# Editing an antibody Fv against a DUF3343 domain-containing protein

Target, a DUF3343 domain-containing protein from Eubacteriales: MNNKKCYLFFSGYYVVSTASQLLARYQVSNRIVRAPVYLRDSCNFAVLIDAEDEQRSLTLLEKAKIALEKKAYTAKTM

Starting Fv, numbered sequentially along each chain: VH: QVQLQESGPGLVKPSETLSLTCTVSGGSISSSKYFWTWIRQSPGKGLEWIGHIRYTGSTSYNPSLKSRLTISIDTSKTQFSLKLSSVTAADTAIYYCVRRHPDIGLEIWGQGTMVTVSS VL: DIQMTQSPSSLSASVGDRVTITCQASQDLLLGVNWYQQKPGKAPKLLIYDSSKLQTGVPSRFSGSGSGTDFTFTISSLQPEDIATYFCQHEDGPLLAFGGGTKVEIK

The predicted pose of the binder on its target:
């Protein structure tokens, strides 16, 4: 099983919350998490998804006009 | 070439559980790209989405059926299945299993199997 | 729940006619609609996805348009092999729903 995760970063917590709610509405499991220190940018929080849901998440965000700042991946489990 | 085939009893008694299996051949069911989907069709309700399962076991169900519905996946057998409890005549339909890509127009449909709910 | 109202429920037209089928959603759709063709005894076949994108191998006489709540499917010049029932479908909550279908016949 692929355990790789993807962090999605946005300009502020309000946008993080909006993105998380959108993804949940469209059946993309996600959590709002504190971003790892080395990935921090405009906001201390990110939306965490399974990497396998990346394409669907990006499509939903684009259609909803929610601007993604960047994305980052975890390595496979240790 | 991937093919989907529904199997299960064609006749189910009222109040019992309808159980169907979709066997996937010619490809892996362990792909994250796809929603492994059940759709049914009846003269009274037309085409109705029942729900889907991801290879991880994550499910989404039609709210009108959710309380009676279980969809499961067995990646080692390349199968996914449907259980619908407490059936009535309203559950009489042709049941299709479908491999759906949620973002682009890639779908593979089974032939469909008729399930009749009758005493 | 988002309701889809598909119209007409049936129609009869001559070969070569332009045929138009509509779907109206009860609220704005984020993801647009898909259009399916179903011939008797067969599973539905996807023709149009994302409101207007033609599936590979589908003849160019088929098209789709629309956004928000109003969507249109068009056959520019009806052919005898186009006798079928046509359905719209959306993916906005409760996740997936189909329109009621439009049975297309040749006069």
């Amino acid at each position: 099983m692929n355990n790789k995760k993807c962090y999605l970063f946005f300009s502020g917590y309000y946008v993080v919350s909006t993105a998380s709610q959108l993804l949940a509405r469209y059946q993309v499991s996600n959590r709002i998490v504190r971003a790892p220190v080395y990935l921090r940018d405009s906001c201390n929080f990110a939306v965490l998804i399974d990497a396998e849901d990346e394409q669907r998440s990006l499509t939903l965000l684009e259609k909803a006009k929610i601007a993604l700042e960047k994305k980052a991946y975890t390595a496979k489990t240790m | 070439q991937v093919q989907l085939q529904e199997s299960g009893p064609g006749l189910v008694k009222p109040s019992e559980t309808l159980s169907l299996t979709c066997t996937v051949s010619g490809g892996s069911i362990s792909s994250s790209k796809y929603f492994w989907t059940w759709i049914r069709q009846s003269p009274g309700k037309g085409l109705e989405w029942i729900g889907h399962i991801r290879y991880t076991g994550s499910t989404s169900y039609n709210p009108s059926l959710k309380s009676r519905l279980t969809i499961s996946i067995d990646t080692s057998k390349t199968q996914f299945s449907l259980k619908l409890s407490s059936v009535t005549a309203a559950d009489t339909a042709i049941y299709y299993c479908v491999r759906r890509h949620p973002d682009i127009g890639l779908e593979i449909w089974g032939q469909g199997t008729m399930v009749t709910v009758s005493s | 729940d988002i309701q889809m109202t598909q119209s007409p429920s049936s129609l009869s037209a001559s070969v070569g006619d332009r045929v138009t089928i509509t779907c109206q959603a009860s609220q704005d759709l984020l993801l647009g609609v898909n259009w399916y063709q179903q011939k008797p005894g067969k599973a539905p076949k996807l023709l149009i996805y994302d409101s207007s994108k033609l599936q590979t191998g589908v003849p160019s006489r088929f098209s789709g348009s629309g956004s928000g709540t109003d969507f249109t499917f068009t056959i520019s010049s009806l052919q005898p092999e186009d006798i079928a029932t046509y359905f719209c479908q959306h993916e906005d909550g409760p996740l997936l729903a189909f329109g009621g279908g439009t049975k297309v016949e040749i006069k």

All structures and outcomes here come from computational prediction, and real binding may differ.

## 1. VH p.Ser32Thr

VH Ser32, in CDR-H1, rests against target Glu52. What does an extra methyl group do?

Prediction: The edit is predicted to be tolerated, and the starting design remains the running best. Threonine keeps the contact, so either small polar side chain seems to fit.

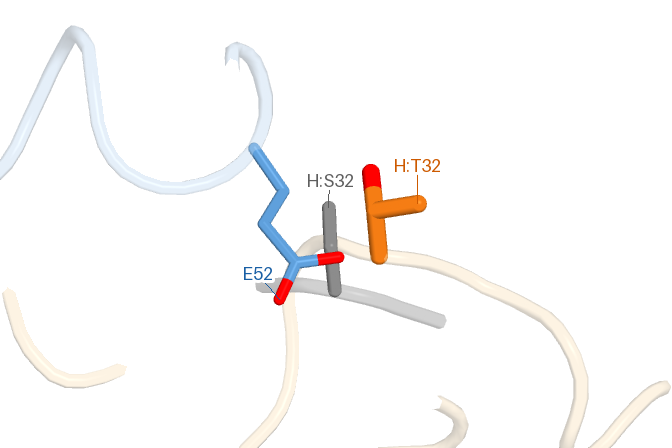
VH p.Ser32Thr beside target Glu52, with the old side chain gray, the new one orange and target residues blue. Here and below, any dashes link polar atoms that lie close in one sampled model; only those that persist from model to model count as bonds in the text.

## 2. VL p.Leu30Val + p.Glu91Gly + p.Gly93Glu + p.Leu95Val

VL Leu30, in CDR-L1, contacts target Tyr26, Lys63 and Ala64. In CDR-L3, Glu91 grazes target Tyr26 and Arg56, Gly93 grazes Arg25, and Leu95 grazes Gln27. What if all four change?

Prediction: The predicted effect is negative, with no reliable pose. Shortening Leu30 may cost nonpolar contact, but no edit is isolated.

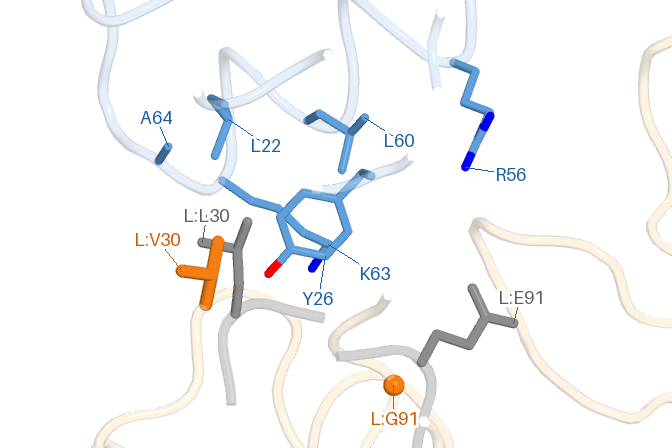
VL p.Leu30Val + p.Glu91Gly near target Tyr26, Arg56 and Lys63.

## 3. VH p.Arg54Lys + p.Asp103Glu and VL p.Leu31Tyr + p.Asp92Glu

VH Arg54 forms a salt bridge with target Asp53, and VH Asp103 meets target Arg56. VL Leu31 touches target Tyr26, Leu60 and Lys63, while VL Asp92 hydrogen-bonds to Tyr26. How do these charge-preserving swaps fare?

Prediction: The variant is predicted to bind more weakly, and its placement is uncertain. Altered reach or tyrosine's bulk could be responsible.

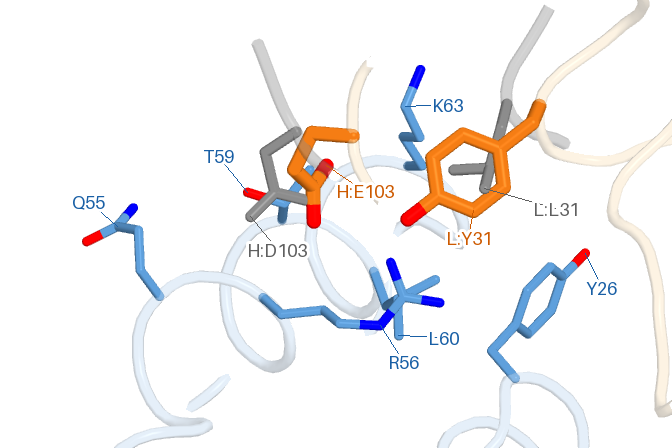
VL p.Leu31Tyr and VH p.Asp103Glu near target Tyr26, Arg56 and Leu60.

## 4. VH p.Phe35Ile and VL p.Asp92Tyr

VH Phe35 brushes target Arg56, and VL Asp92 hydrogen-bonds to target Tyr26. What if one position loses a ring and the other gains one?

Prediction: The pair is predicted to impair binding, and no dependable pose emerges. Removing either the ring or the carboxylate might explain it.

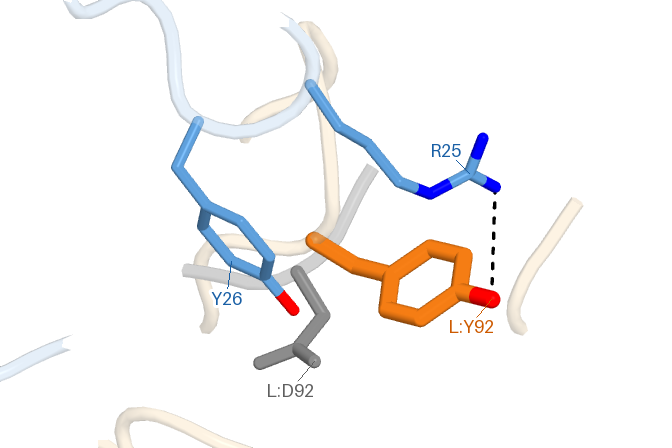
VL p.Asp92Tyr beside target Arg25 and Tyr26.

## 5. VH p.Arg54Tyr + p.Asp103Ile and VL p.Gly93Asp + p.Pro94Ser

VH Arg54 pairs with target Asp53, and VH Asp103 touches target Arg56. VL Gly93 skims target Arg25, while VL Pro94 has no lasting contact. What comes of moving charge from VH to VL?

Prediction: The predicted effect is positive, giving a new running best in a shifted pose. VH Tyr54 hydrogen-bonds to target Asp53, and VH Ile103 meets target Gln55. VL Asp93 forms a salt bridge with target Arg25 and hydrogen-bonds to Tyr26, as VL Asp92 loses its bond. VL Ser94 bonds to target Gln27 and the Arg25 backbone, and VH His52 also bonds to Gln27. This polar network plausibly helps, though the edits share the credit.

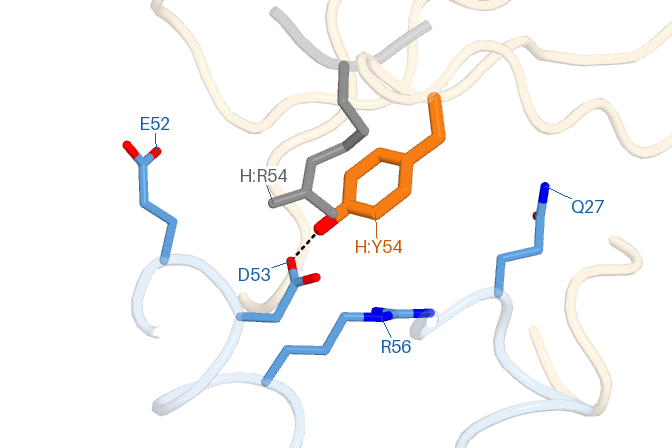
VH p.Arg54Tyr near target Gln27, Asp53 and Arg56.

## 6. VH p.Tyr55Asn and VL p.Leu30Glu

VH Tyr55 lightly touches target Asp50, Glu52 and Asp53, and VL Leu30 lies against target Tyr26, Lys63 and Ala64. How do more polar replacements behave?

Prediction: They are predicted to be severely damaging, leaving the pose unresolved. Glutamate may suit leucine's largely nonpolar site poorly despite the nearby lysine, but asparagine could also contribute.

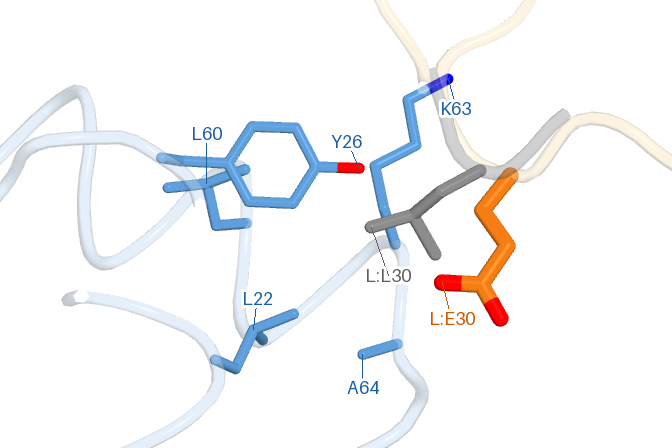
VL p.Leu30Glu, overlaid on the earlier pose, near target Tyr26, Lys63 and Ala64.

## 7. VH p.Tyr55His + p.His101Phe

VH Tyr55 skirts the target's acidic patch, and VH His101, in CDR-H3, makes no persistent contact. What follows from changing both rings?

Prediction: The pair is predicted to stabilize the complex and becomes the running best. Phe101 lies against target Glu52 and Arg56, while His55 has no regular partner. VH Lys33 gains a salt bridge to target Asp50, although VH Tyr54 loses its bond to target Asp53. The added packing may help, but neither edit is tested alone.

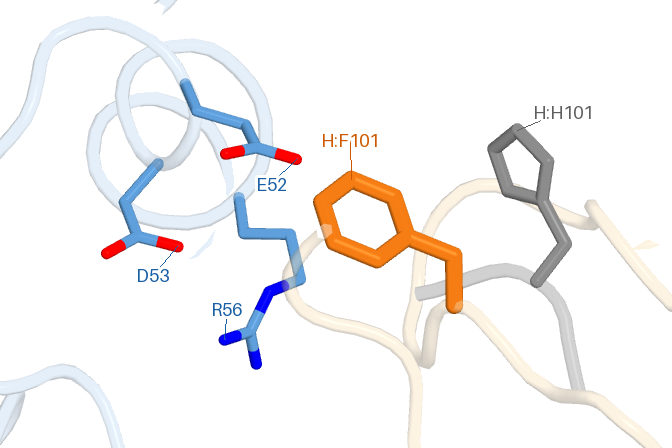
VH p.His101Phe beside target Glu52, Asp53 and Arg56.

## 8. VH p.Tyr54Phe

VH Tyr54 now only brushes target Gln27, Asp53 and Arg56. Does its hydroxyl matter?

Prediction: The predicted effect is neutral, so tyrosine stays. Phenylalanine just grazes target Gln27, suggesting that the hydroxyl adds little in this design.

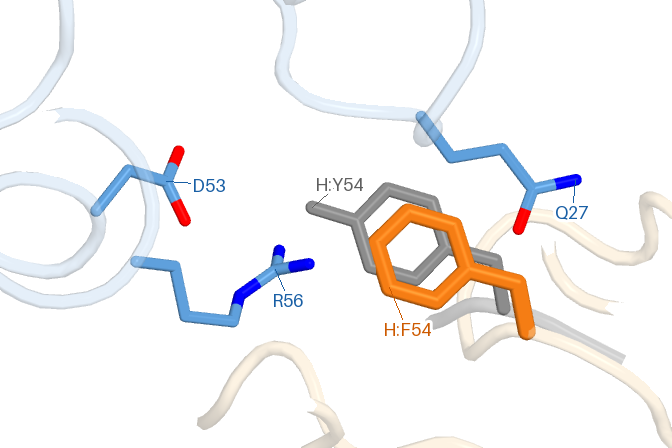
VH p.Tyr54Phe near target Gln27, Asp53 and Arg56.

## 9. VL p.Asp93Gly

VL Asp93 has a salt bridge to target Arg25 and a backbone hydrogen bond to Tyr26. What if glycine returns?

Prediction: The reversal is predicted to impair binding. Glycine scarcely reaches either residue, and VH Lys33 also loses its salt bridge. This single edit suggests that aspartate helps anchor the loop.

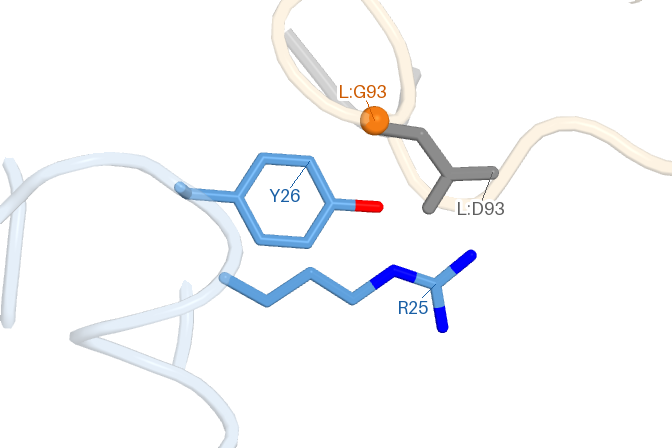
VL p.Asp93Gly beside target Arg25 and Tyr26.

## 10. VH p.Ser32Asn and VL p.Gly32Pro + p.Asp50Asn + p.Asp93Asn

VH Ser32 grazes target Glu52, and VL Gly32 grazes target Lys63. VL Asp50 and Asp93 form salt bridges with target Lys63 and Arg25, respectively. What do three amides and a proline do?

Prediction: The predicted effect is strongly negative, with no trustworthy pose. Neutralizing both aspartates is a likely cause, though proline could also strain CDR-L1.

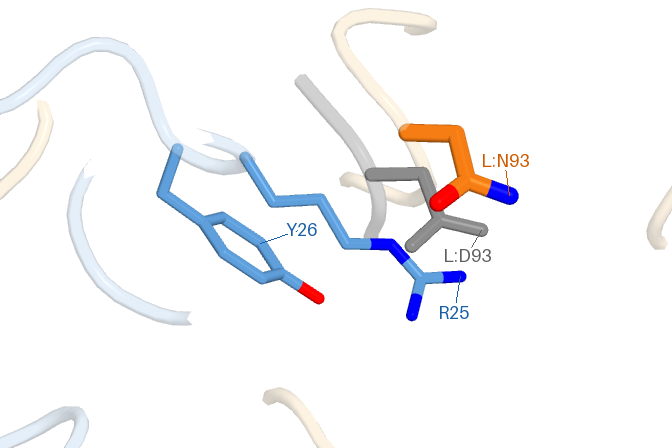
VL p.Asp93Asn, overlaid on the earlier pose, beside target Arg25 and Tyr26.

## 11. VH p.Phe101Leu and VL p.Asp50Tyr

VH Phe101 contacts target Glu52 and Arg56, while VL Asp50, in CDR-L2, pairs with target Lys63. How do leucine and tyrosine compare?

Prediction: This variant is predicted to bind far more weakly and cannot be placed reliably. Tyrosine cannot form the salt bridge and leucine lacks a flat ring, so either might matter.

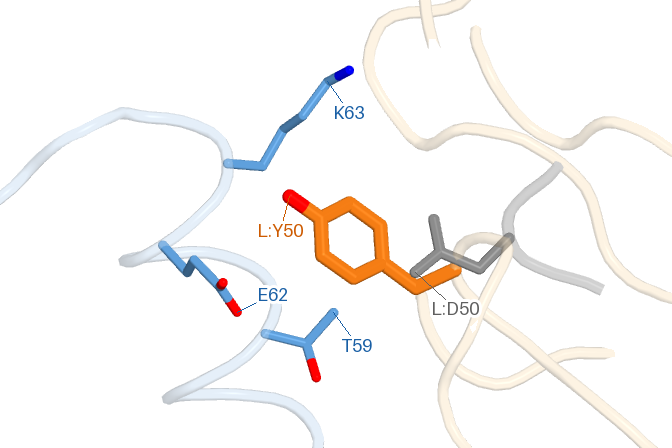
VL p.Asp50Tyr near target Thr59, Glu62 and Lys63.

## 12. VH p.Ile104Thr and VL p.Asp93Gly

VH Ile104 sits against target Gln55 and Arg56, and VL Asp93 pairs with target Arg25. What if both shrink?

Prediction: The combination is predicted to destabilize the complex greatly, and the pose is uncertain. The drop exceeds that for glycine alone, suggesting that isoleucine's nonpolar bulk also counts.

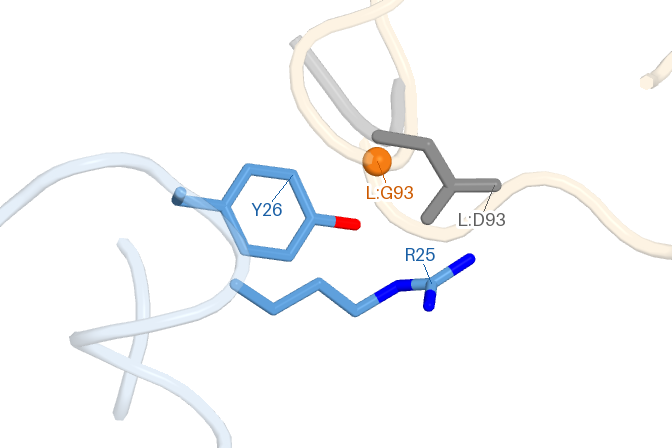
VL p.Asp93Gly next to target Arg25 and Tyr26.

## 13. VH p.Ser60Arg + p.Glu107Asp

VH Ser60, in CDR-H2, only just reaches target Gln27, and VH Glu107 has no sustained contact. What if the first lengthens and the second shortens?

Prediction: These edits are predicted to be advantageous and become the running best. Arg60 lies along target Gln27 and hydrogen-bonds to the backbone of target Ala24 and Arg25, while Asp107 still has no partner. VH Tyr54 and His55 bond to target Asp53 and Glu52, respectively, but VH Lys33 loses its salt bridge. Arginine's reach to backbone carbonyls plausibly helps, although it is not isolated.

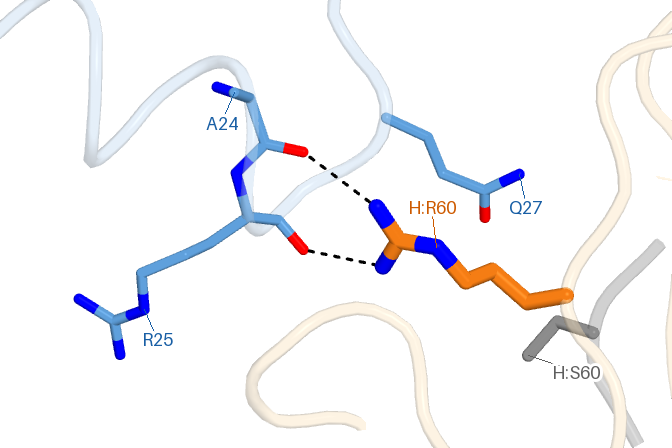
VH p.Ser60Arg beside target Ala24, Arg25 and Gln27.

## 14. VH p.Phe35Gln and VL p.Asp50Asn

VH Phe35 now presses against target Gln27 and Arg56, and VL Asp50 pairs with target Lys63. What happens with amides at both sites?

Prediction: Binding is predicted to be badly impaired, with no convincing pose. The missing ring, the missing charge or both could be responsible.

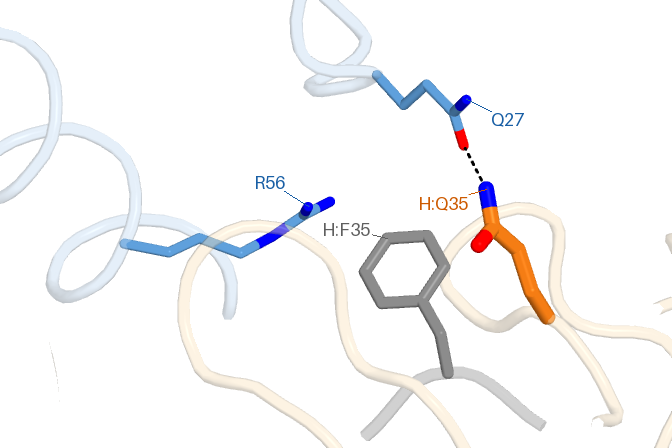
VH p.Phe35Gln near target Gln27 and Arg56.

## 15. VL p.Leu30Arg + p.Leu31Phe + p.Asp93Ser + p.Ser94Asp

Both VL leucines touch target Tyr26 and Lys63. VL Asp93 pairs with target Arg25, and VL Ser94 hydrogen-bonds to target Gln27. What if CDR-L1 gains bulk while the CDR-L3 charge moves one position?

Prediction: The set is predicted to be highly damaging, and the pose changes. Arg30 hydrogen-bonds to target Tyr26 and Lys63, and Phe31 contacts those residues and Leu60. Ser93 and Asp94 hold no stable contacts, a loss that may outweigh the new interactions.

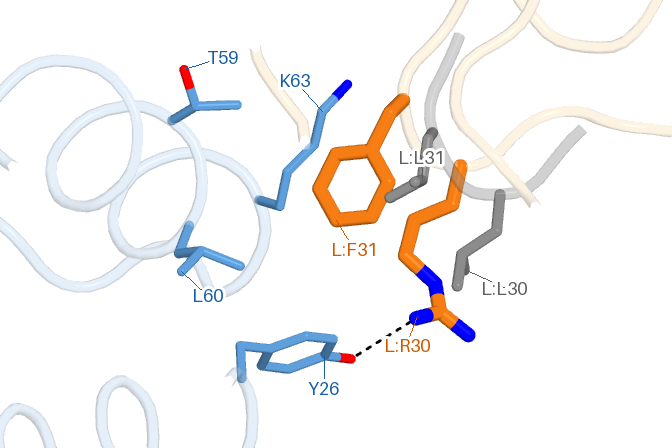
VL p.Leu31Phe + p.Leu30Arg near target Tyr26, Leu60 and Lys63, with the old binder overlaid on the new pose.

## 16. VH p.Ile103Tyr

VH Ile103, in CDR-H3, now touches target Thr59. What does an aromatic side chain do here?

Prediction: The edit is predicted to improve binding and is carried forward. Tyrosine contacts target Arg56 and Thr59 and hydrogen-bonds to the Arg56 backbone. Its broad ring and hydroxyl appear to suit this helix, although VL Leu30 loses contact with target Lys63.

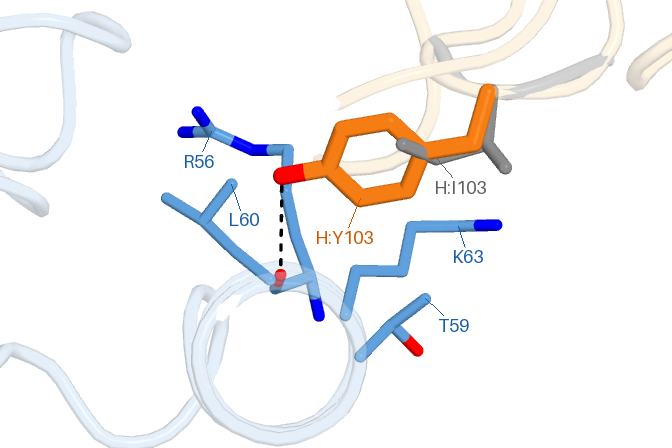
VH p.Ile103Tyr near target Arg56, Thr59, Leu60 and Lys63.

## The final design and what the predictions favor

The overall best comes from trial 16 and is predicted to bind far more tightly than the start, with a confidently modelled interface. It carries VH p.Arg54Tyr + p.Tyr55His + p.Ser60Arg + p.His101Phe + p.Asp103Tyr + p.Glu107Asp and VL p.Gly93Asp + p.Pro94Ser.

Final Fv: VH: QVQLQESGPGLVKPSETLSLTCTVSGGSISSSKYFWTWIRQSPGKGLEWIGHIYHTGSTRYNPSLKSRLTISIDTSKTQFSLKLSSVTAADTAIYYCVRRFPYIGLDIWGQGTMVTVSS VL: DIQMTQSPSSLSASVGDRVTITCQASQDLLLGVNWYQQKPGKAPKLLIYDSSKLQTGVPSRFSGSGSGTDFTFTISSLQPEDIATYFCQHEDDSLLAFGGGTKVEIK

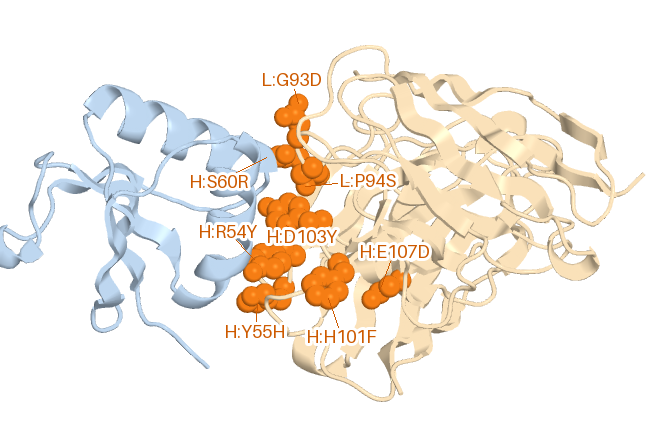
The final complex, with the target pale blue, the binder pale orange and side chains differing from the start as orange spheres.

The predictions favor aspartates at VL 93 and VL 50, facing target Arg25 and Lys63, and leucines at VL 30 and 31 against target Tyr26. Target Gln27 takes hydrogen bonds from VH His52, VH Ser58 and VL Ser94, while VH Arg60 reaches the neighboring backbone. Target Arg56 suits the rings of VH Tyr103 and Phe35, and target Glu52 and Asp53 meet polar groups from VH Ser32, His55 and Tyr54.

Single edits support VL Asp93 and VH Tyr103 most directly, and suggest some latitude at VH 32 and 54. The predictions argue against removing VL Asp93 and, less certainly because those edits came in groups, against neutralizing VL Asp50 or replacing VL Leu30, VH Phe35 or VH Ile104 with smaller or more polar residues.